# Substitutions in a nanobody against a DUF551 domain-containing protein

The target, a DUF551 domain-containing protein from Cytophagales: MNQKASSINWINIRDQQPMGEIQVLAIGHQDEMLIGLCYRQGDGFNCKAESAILENVSHWLNLGELRSLLHLQRPDQ

The starting nanobody, numbered sequentially along its chain: QVQLQESGGGLVQAGGSLRLSCAASEHIPNVIALGWFRQAPGKEREFVAAIFSNGVNTYYADSVKGRFTISRDNAKRTQYLQMSSLKPEDTAVYYCAAILLTLGESTGTLYFYWGQGTQVTVSS

Structure prediction before any mutation:
């Protein structure tokens, strides 16, 4: 029982920015990942957590959507 | 290939505690979360707990909040589920999982590596 694939859509930060105080999974231009809060910095966006900052976020995913996918995992496919 | 192996299951009295462990046979790249799921006889597999790759964000099913704690030790490639105040309804086979995200241009793909399962039985 080693794999089950599901597709999720990344949100391009140029198309839509995370608003308010929602936790996101942010991705940088070199596929760096950080879970935290995004904020505007100059002409781009950064993502911060307690001990780290990911600069120049390119894409993000709402963390609530990922949690919902966890509840839907079924091995019968 | 990567294998996940659970341990720590067994028989325990209601109100008791157990700690489940899950060790990976090798490093797993692109893990975004580690998790535990369970399946009781005659029921569908259900989510129990997850810890995200930042080591801070955790998420629990409502039925276990306040009683179960997920954690990890990256040096040992091991995650843990500490179970306290166990109830007969917690009886199930518990599966650990590693949840991976691979990136495409406009979508990502989630992959799950599953363990073999460990039985937890809570007697009244």
């Amino acid at each position: 029982m080693n794999q089950k694939a599901s597709s999720i859509n990344w949100i391009n930060i140029r198309d839509q920015q995370p608003m308010g105080e929602i936790q996101v999974l942010a991705i940088g231009h070199q596929d760096e990942m950080l879970i935290g809060l995004c904020y505007r910095q100059g002409d781009g966006f950064n993502c911060k957590a307690e001990s780290a900052i990911l600069e120049n976020v390119s894409h993000w995913l709402n963390l609530g959507e990922l949690r919902s996918l966890l509840h839907l995992q079924r091995p019968d496919q | 290939q990567v294998q996940l192996q659970e341990s720590g299951g067994g028989l325990v009295q209601a109100g008791g505690s157990l700690r489940l462990s899950c060790a990976a046979s090798e490093h797993i790249p692109n893990v975004i979360a580690l998790g535990w799921f369970r399946q009781a006889p005659g029921k569908e597999r259900e989510f129990v707990a997850a810890i995200f790759s930042n080591g801070v964000n955790t998420y629990y099913a409502d039925s276990v909040k306040g009683r179960f704690t997920i954690s990890r030790d990256n040096a040992k490639r091991t995650q843990y589920l500490q179970m306290s105040s166990l109830k007969p309804e917690d009886t199930a086979v518990y599966y650990c999982a590693a949840i991976l995200l691979t990136l495409g241009e406009s979508t990502g793909t989630l992959y799950f590596y599953w363990g073999q399962g460990t039985q937890v039985t809570v007697s009244s």

However plausible they seem, all the structures and binding effects here are computed predictions, not measurements.

1. For the S53->G + Y111->E variant, predicted affinity falls relative to the starting design. In CDR2, S53 only grazes the target's I35, while in CDR3, Y111 rests against the target's Q3 and A5. Both substitutions give up side-chain surface, but the variant has no reliable pose to show which matters. The start remains our working design.

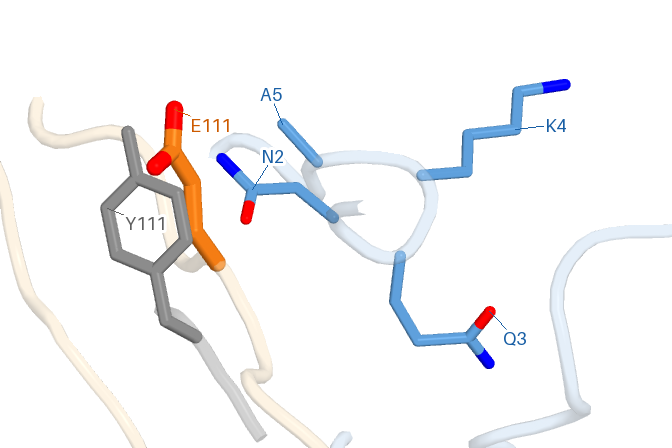
Y111->E near target residues Q3, K4 and A5, with the old side chain gray, the new one orange and the target blue. Throughout, dashed lines are the polar contacts of just the one model drawn; the description keeps to bonds found in a majority of the models.

2. When Y59->K + L101->I + F112->P is introduced, modelled binding declines, and the model cannot place the nanobody with confidence. Y59, in CDR2, normally lies against the target's R67 and hydrogen-bonds to its H71, so lysine may bring like charges together. In CDR3, L101 meets target I8 and M33, and F112 makes backbone hydrogen bonds to target Q3 and K4, which proline could disrupt because it lacks an amide hydrogen.

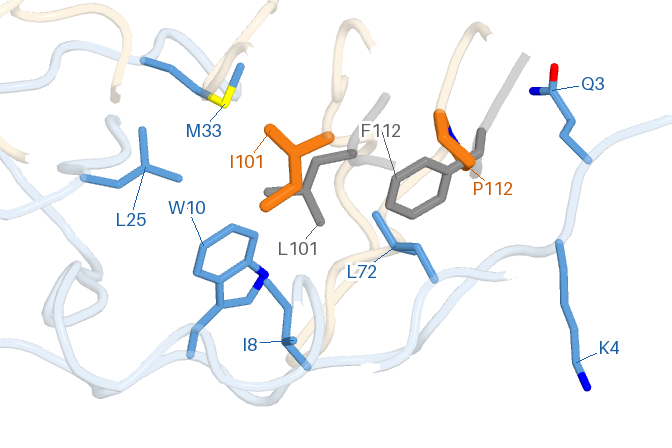
F112->P and L101->I, with target residues including Q3, K4, I8 and M33.

3. Next comes F52->N + F112->Y, and its predicted effect is strongly unfavorable. We have no dependable pose, but F52 in CDR2 ordinarily covers the target's I35, L63, L66 and R67, a largely hydrophobic patch that small, polar asparagine would probably cover poorly. F112, which sits against target L70 and Q73, merely gains a hydroxyl.

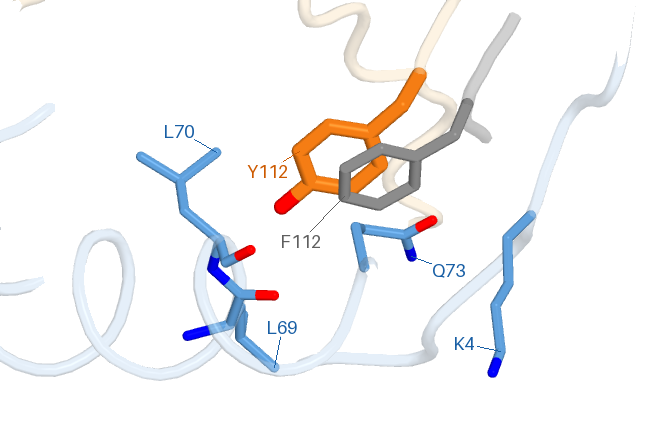
F112->Y beside target residues K4, L69, L70 and Q73.

4. Against the target, L101->K + T109->Y + Y113->Q makes for a worse predicted binder. These CDR3 substitutions put a charge where leucine meets target I8 and M33, add bulk beside target residues A5 to S7, and take a ring away from target Q3. Burying lysine could be costly, though the uncertain pose leaves the cause open.

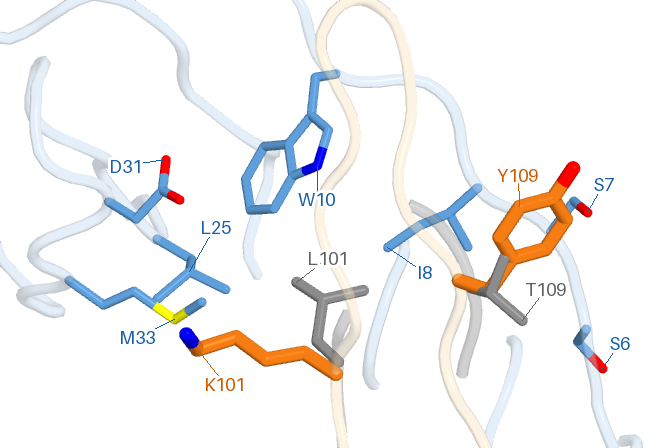
L101->K and T109->Y laid onto the earlier design's pose, near target S6, S7, I8 and M33.

5. Per the model, F52->M + Y113->R probably impairs recognition of the target, and again no trustworthy pose emerges. Methionine keeps the binder's position 52 hydrophobic but trades a flat ring for a flexible chain. Arginine, meanwhile, replaces the tyrosine lying against target Q3, and either substitution could be responsible.

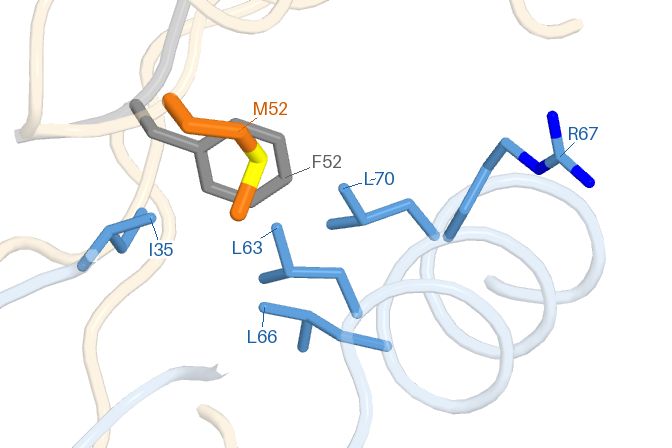
F52->M among target residues I35, L63, L66 and R67.

6. For the S53->W + Y111->E + F112->Y variant, predicted affinity stays about level. Where serine hardly reached the target, tryptophan spreads over its L25, M33, L34 and I35. However, E111 only brushes the target's N-terminal residues, Y112 keeps the backbone bond to target K4 but not Q3, and CDR3 loses side-chain contact with target I8 and N9. Gains and losses may cancel, and we keep the starting design.

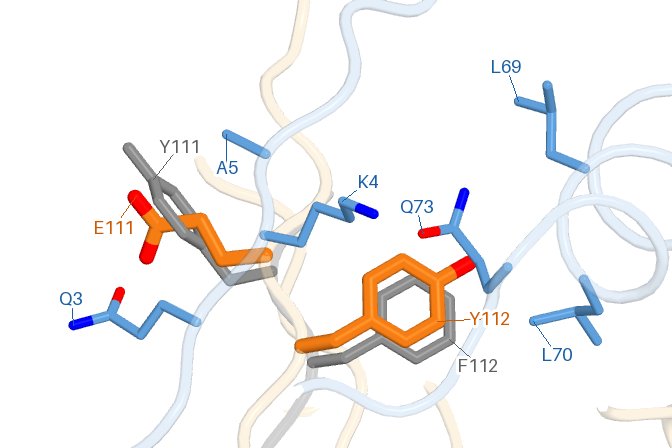
F112->Y and Y111->E, with target Q3, K4, A5, L70 and Q73.

7. When S53->F + G108->A is introduced, modelled binding improves. Phenylalanine covers the same target residues as tryptophan did, L25, M33, L34 and I35, plausibly burying hydrophobic surface that serine left open. In CDR3, A108 keeps glycine's backbone bond to target I8, L101 trades target I8 for L61, and G104 gains a hydrogen bond to target W10. We cannot divide the credit, and both substitutions enter the working design.

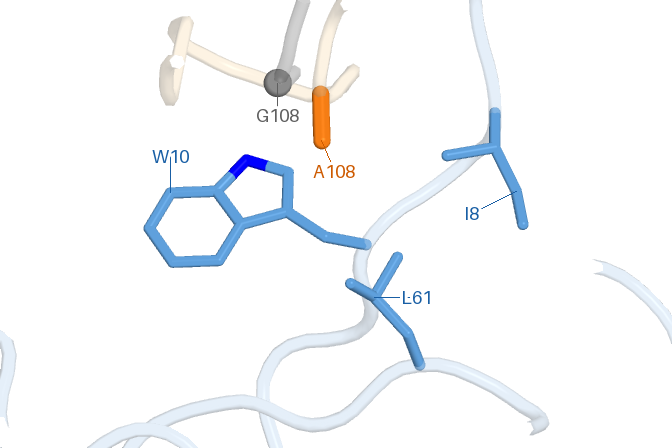
G108->A near target residues I8, W10 and L61.

8. With N54->T + I99->V, the predicted effect is unfavorable. N54 in CDR2 has only a glancing contact with target I35, whereas I99 in CDR3 leans on target L70. The shorter valine might loosen that hydrophobic contact, but the pose is too uncertain to tell.

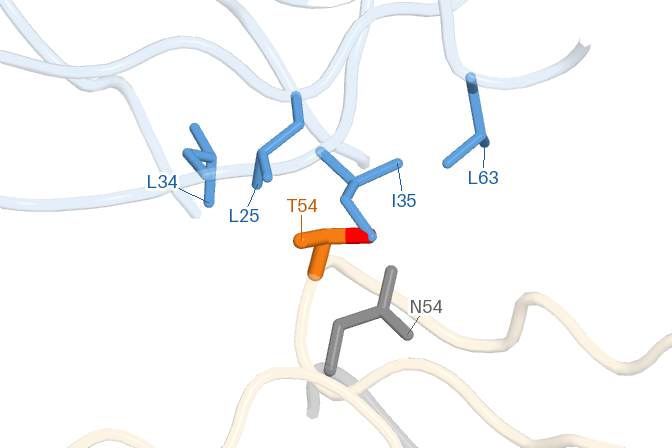
N54->T laid onto the earlier design's pose, near target L25, L34, I35 and L63.

9. Against the target, F52->R + L110->G makes for a far worse predicted binder, with no settled pose. Arginine brings a charge to the patch formed by target I35, L63 and L66, and glycine removes the CDR3 side chain resting on target L66 and L69. Two hydrophobic anchors go at once, which may explain the size of the drop.

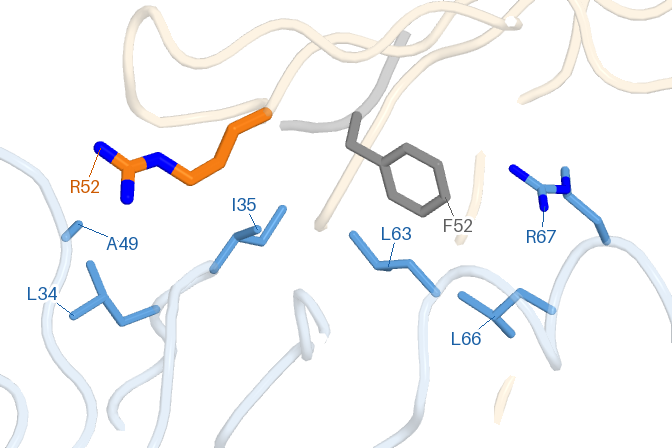
F52->R among target residues I35, L63, L66 and R67.

10. Per the model, N54->D + L103->Y + Y111->E probably enhances recognition of the target. At CDR3 position 103, tyrosine keeps leucine's contacts with target W10, I27 and D31 and adds a hydrogen bond to D31. A ring with a polar tip seems to suit this mixed surface. D54 still only skims target I35, and E111 gives up tyrosine's contact with target A5, so their contacts offer no obvious gain. All three join the working design.

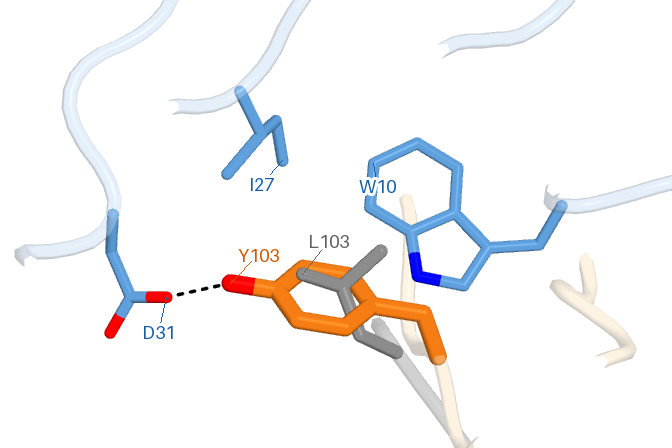
L103->Y beside target residues W10, I27 and D31.

11. For the I32->P + Y59->F variant, predicted affinity falls sharply. In CDR1, I32 reaches target L25, M33 and L66, but proline retains only a faint touch on M33. F59 lies against target L63, R67 and L70 and, lacking the hydroxyl, loses the hydrogen bond to target H71. Both losses could contribute.

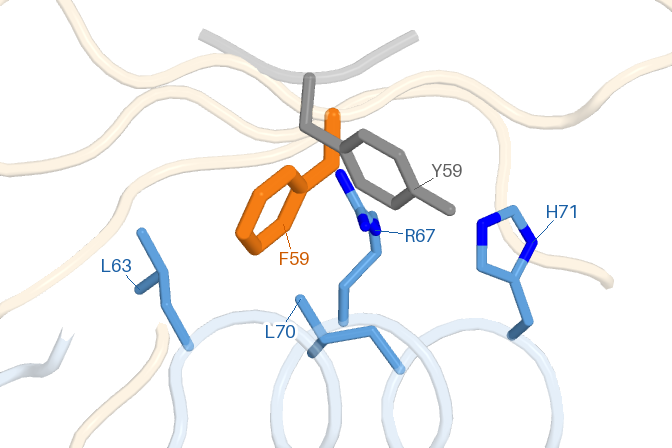
Y59->F with target residues L63, R67, L70 and H71.

12. When F53->Y + G104->V is introduced, modelled binding declines steeply. Tyrosine hydrogen-bonds to the backbone of target M33, but of phenylalanine's hydrophobic contacts it keeps only I35. V104 also loses glycine's backbone bond to target W10. The new hydrogen bond appears to be poor compensation for these losses.

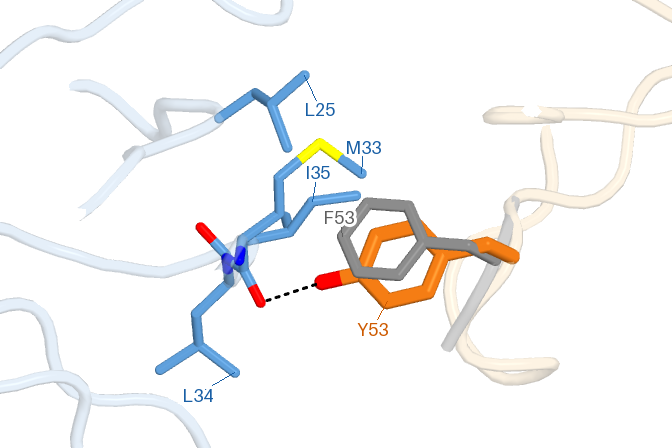
F53->Y against target residues L25, M33, L34 and I35.

13. Now take V31->I + F53->L + E105->L, whose predicted effect is strongly unfavorable. The binder's position 31, in CDR1, loses a marginal contact with target M33, and position 105, in CDR3, stays peripheral. The conspicuous change is that L53 has no lasting hold on the target patch that phenylalanine covered, suggesting that hydrophobicity without a ring's breadth is insufficient.

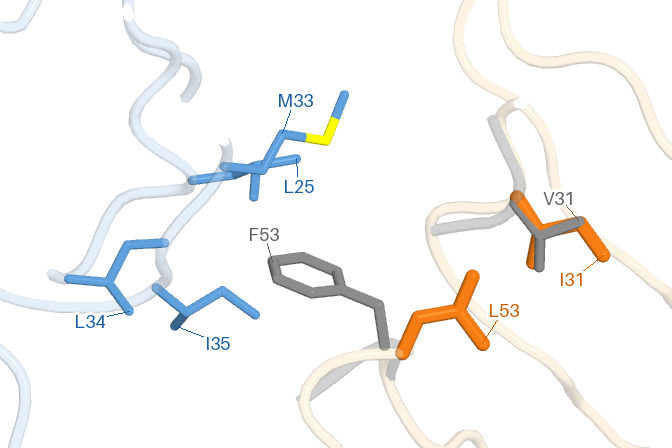
F53->L and V31->I near target residues L25, M33, L34 and I35.

14. Against the target, Y59->E + S106->T + F112->Y makes for a better predicted binder. Glutamate keeps a hydrogen bond to target H71 and adds a salt bridge to target R67, which also gains hydrogen bonds from the binder's N57 and T58. This fits the idea that position 59 wants a hydrogen-bond acceptor, which lysine and phenylalanine lack. In CDR3, T106 turns a slight contact with target W10 into a backbone hydrogen bond, and Y112 exchanges target L70 and Q73 for P75. We carry all three forward.

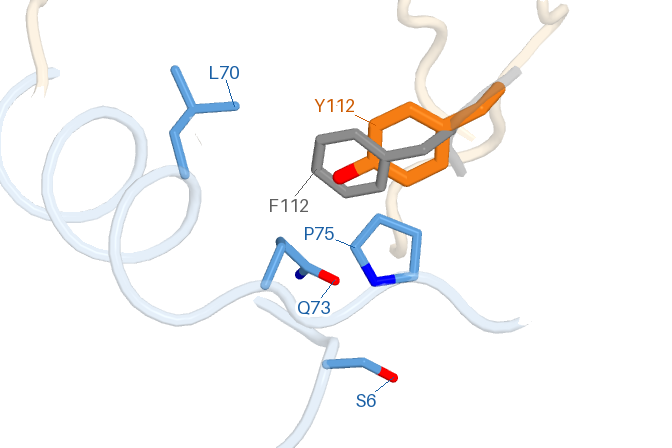
F112->Y with target residues L70, Q73 and P75.

15. Per the model, I32->L + D54->I + E105->D probably impairs recognition severely. I54 gains contact with target M33, L34 and I35, but its neighbor F53 loses target L25 and M33, and L32 loses M33 too. D105, like glutamate, hardly reaches target W10. The added isoleucine may be competing with F53 for the same surface.

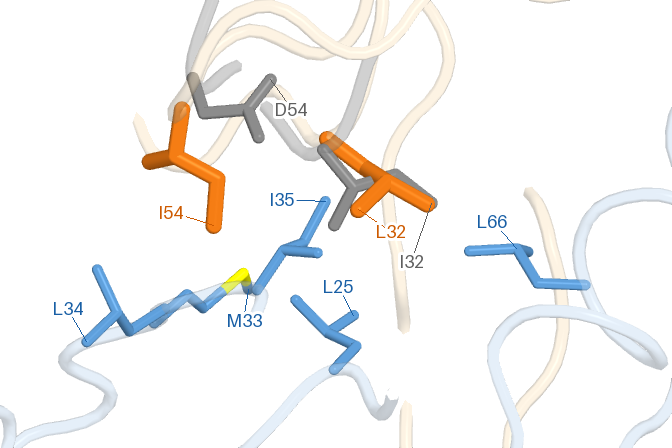
I32->L and D54->I with target residues L25, M33, L34, I35 and L66.

16. For the T58->H + L101->V + L110->F variant, predicted affinity stays roughly level. In CDR2, H58 preserves the backbone bond to target R67, and in CDR3, V101 switches from target L61 to W10. F110 extends leucine's contacts to target L70 and Q73, but the binder's I32 and F52 both lose target L66. Contact seems redistributed rather than gained, and the working design is unchanged.

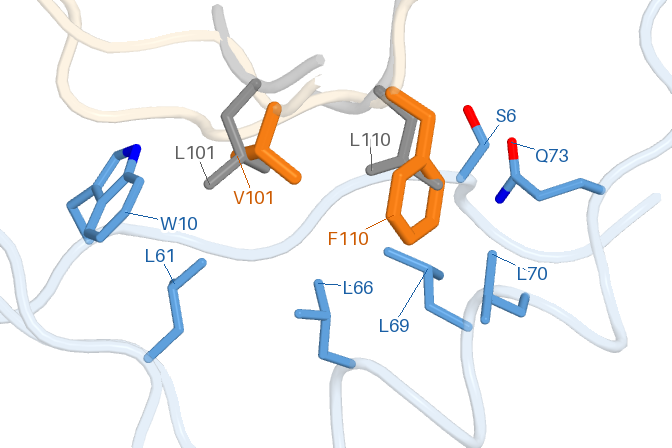
L110->F and L101->V with target residues W10, L61, L66, L69, L70 and Q73.

The best design is the one from step 14, carrying S53->F + N54->D + Y59->E + L103->Y + S106->T + G108->A + Y111->E + F112->Y. It has a confidently modelled interface and is predicted to bind far better than the start.

Its sequence: QVQLQESGGGLVQAGGSLRLSCAASEHIPNVIALGWFRQAPGKEREFVAAIFFDGVNTEYADSVKGRFTISRDNAKRTQYLQMSSLKPEDTAVYYCAAILLTYGETTATLEYYWGQGTQVTVSS

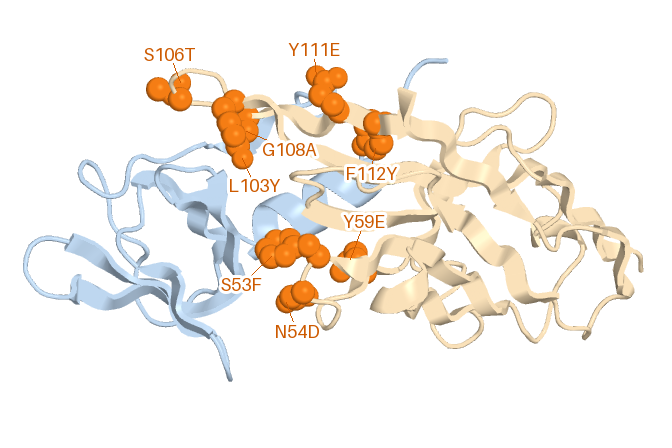
The final complex, with the target pale blue, the nanobody pale orange and the side chains that differ from the start as orange spheres.

So what does this target want? Every step combined substitutions, so the individual preferences are inferences. The predictions favor a hydrophobic center, with the binder's F52 over target I35, L63 and L66, F53 over target L25 and M33 to I35, and I32 alongside. The binder's L110 covers target L66 and L69, and framework F47 covers target L70 and H71.

Around that center, they favor matched polar groups: binder E59 facing target R67 and H71, and framework E44 paired with target R74. In CDR3, they favor tyrosine at 103 against target W10 and I27, and backbone hydrogen bonds from positions 106 and 108 to target W10 and I8.

The predictions argue against giving up the ring at binder position 52, placing glycine, leucine or tyrosine at 53, or crowding it with a hydrophobic neighbor at 54. They also discourage replacing I32, stripping the side chain from 110, or putting a residue at 59 that cannot accept a hydrogen bond.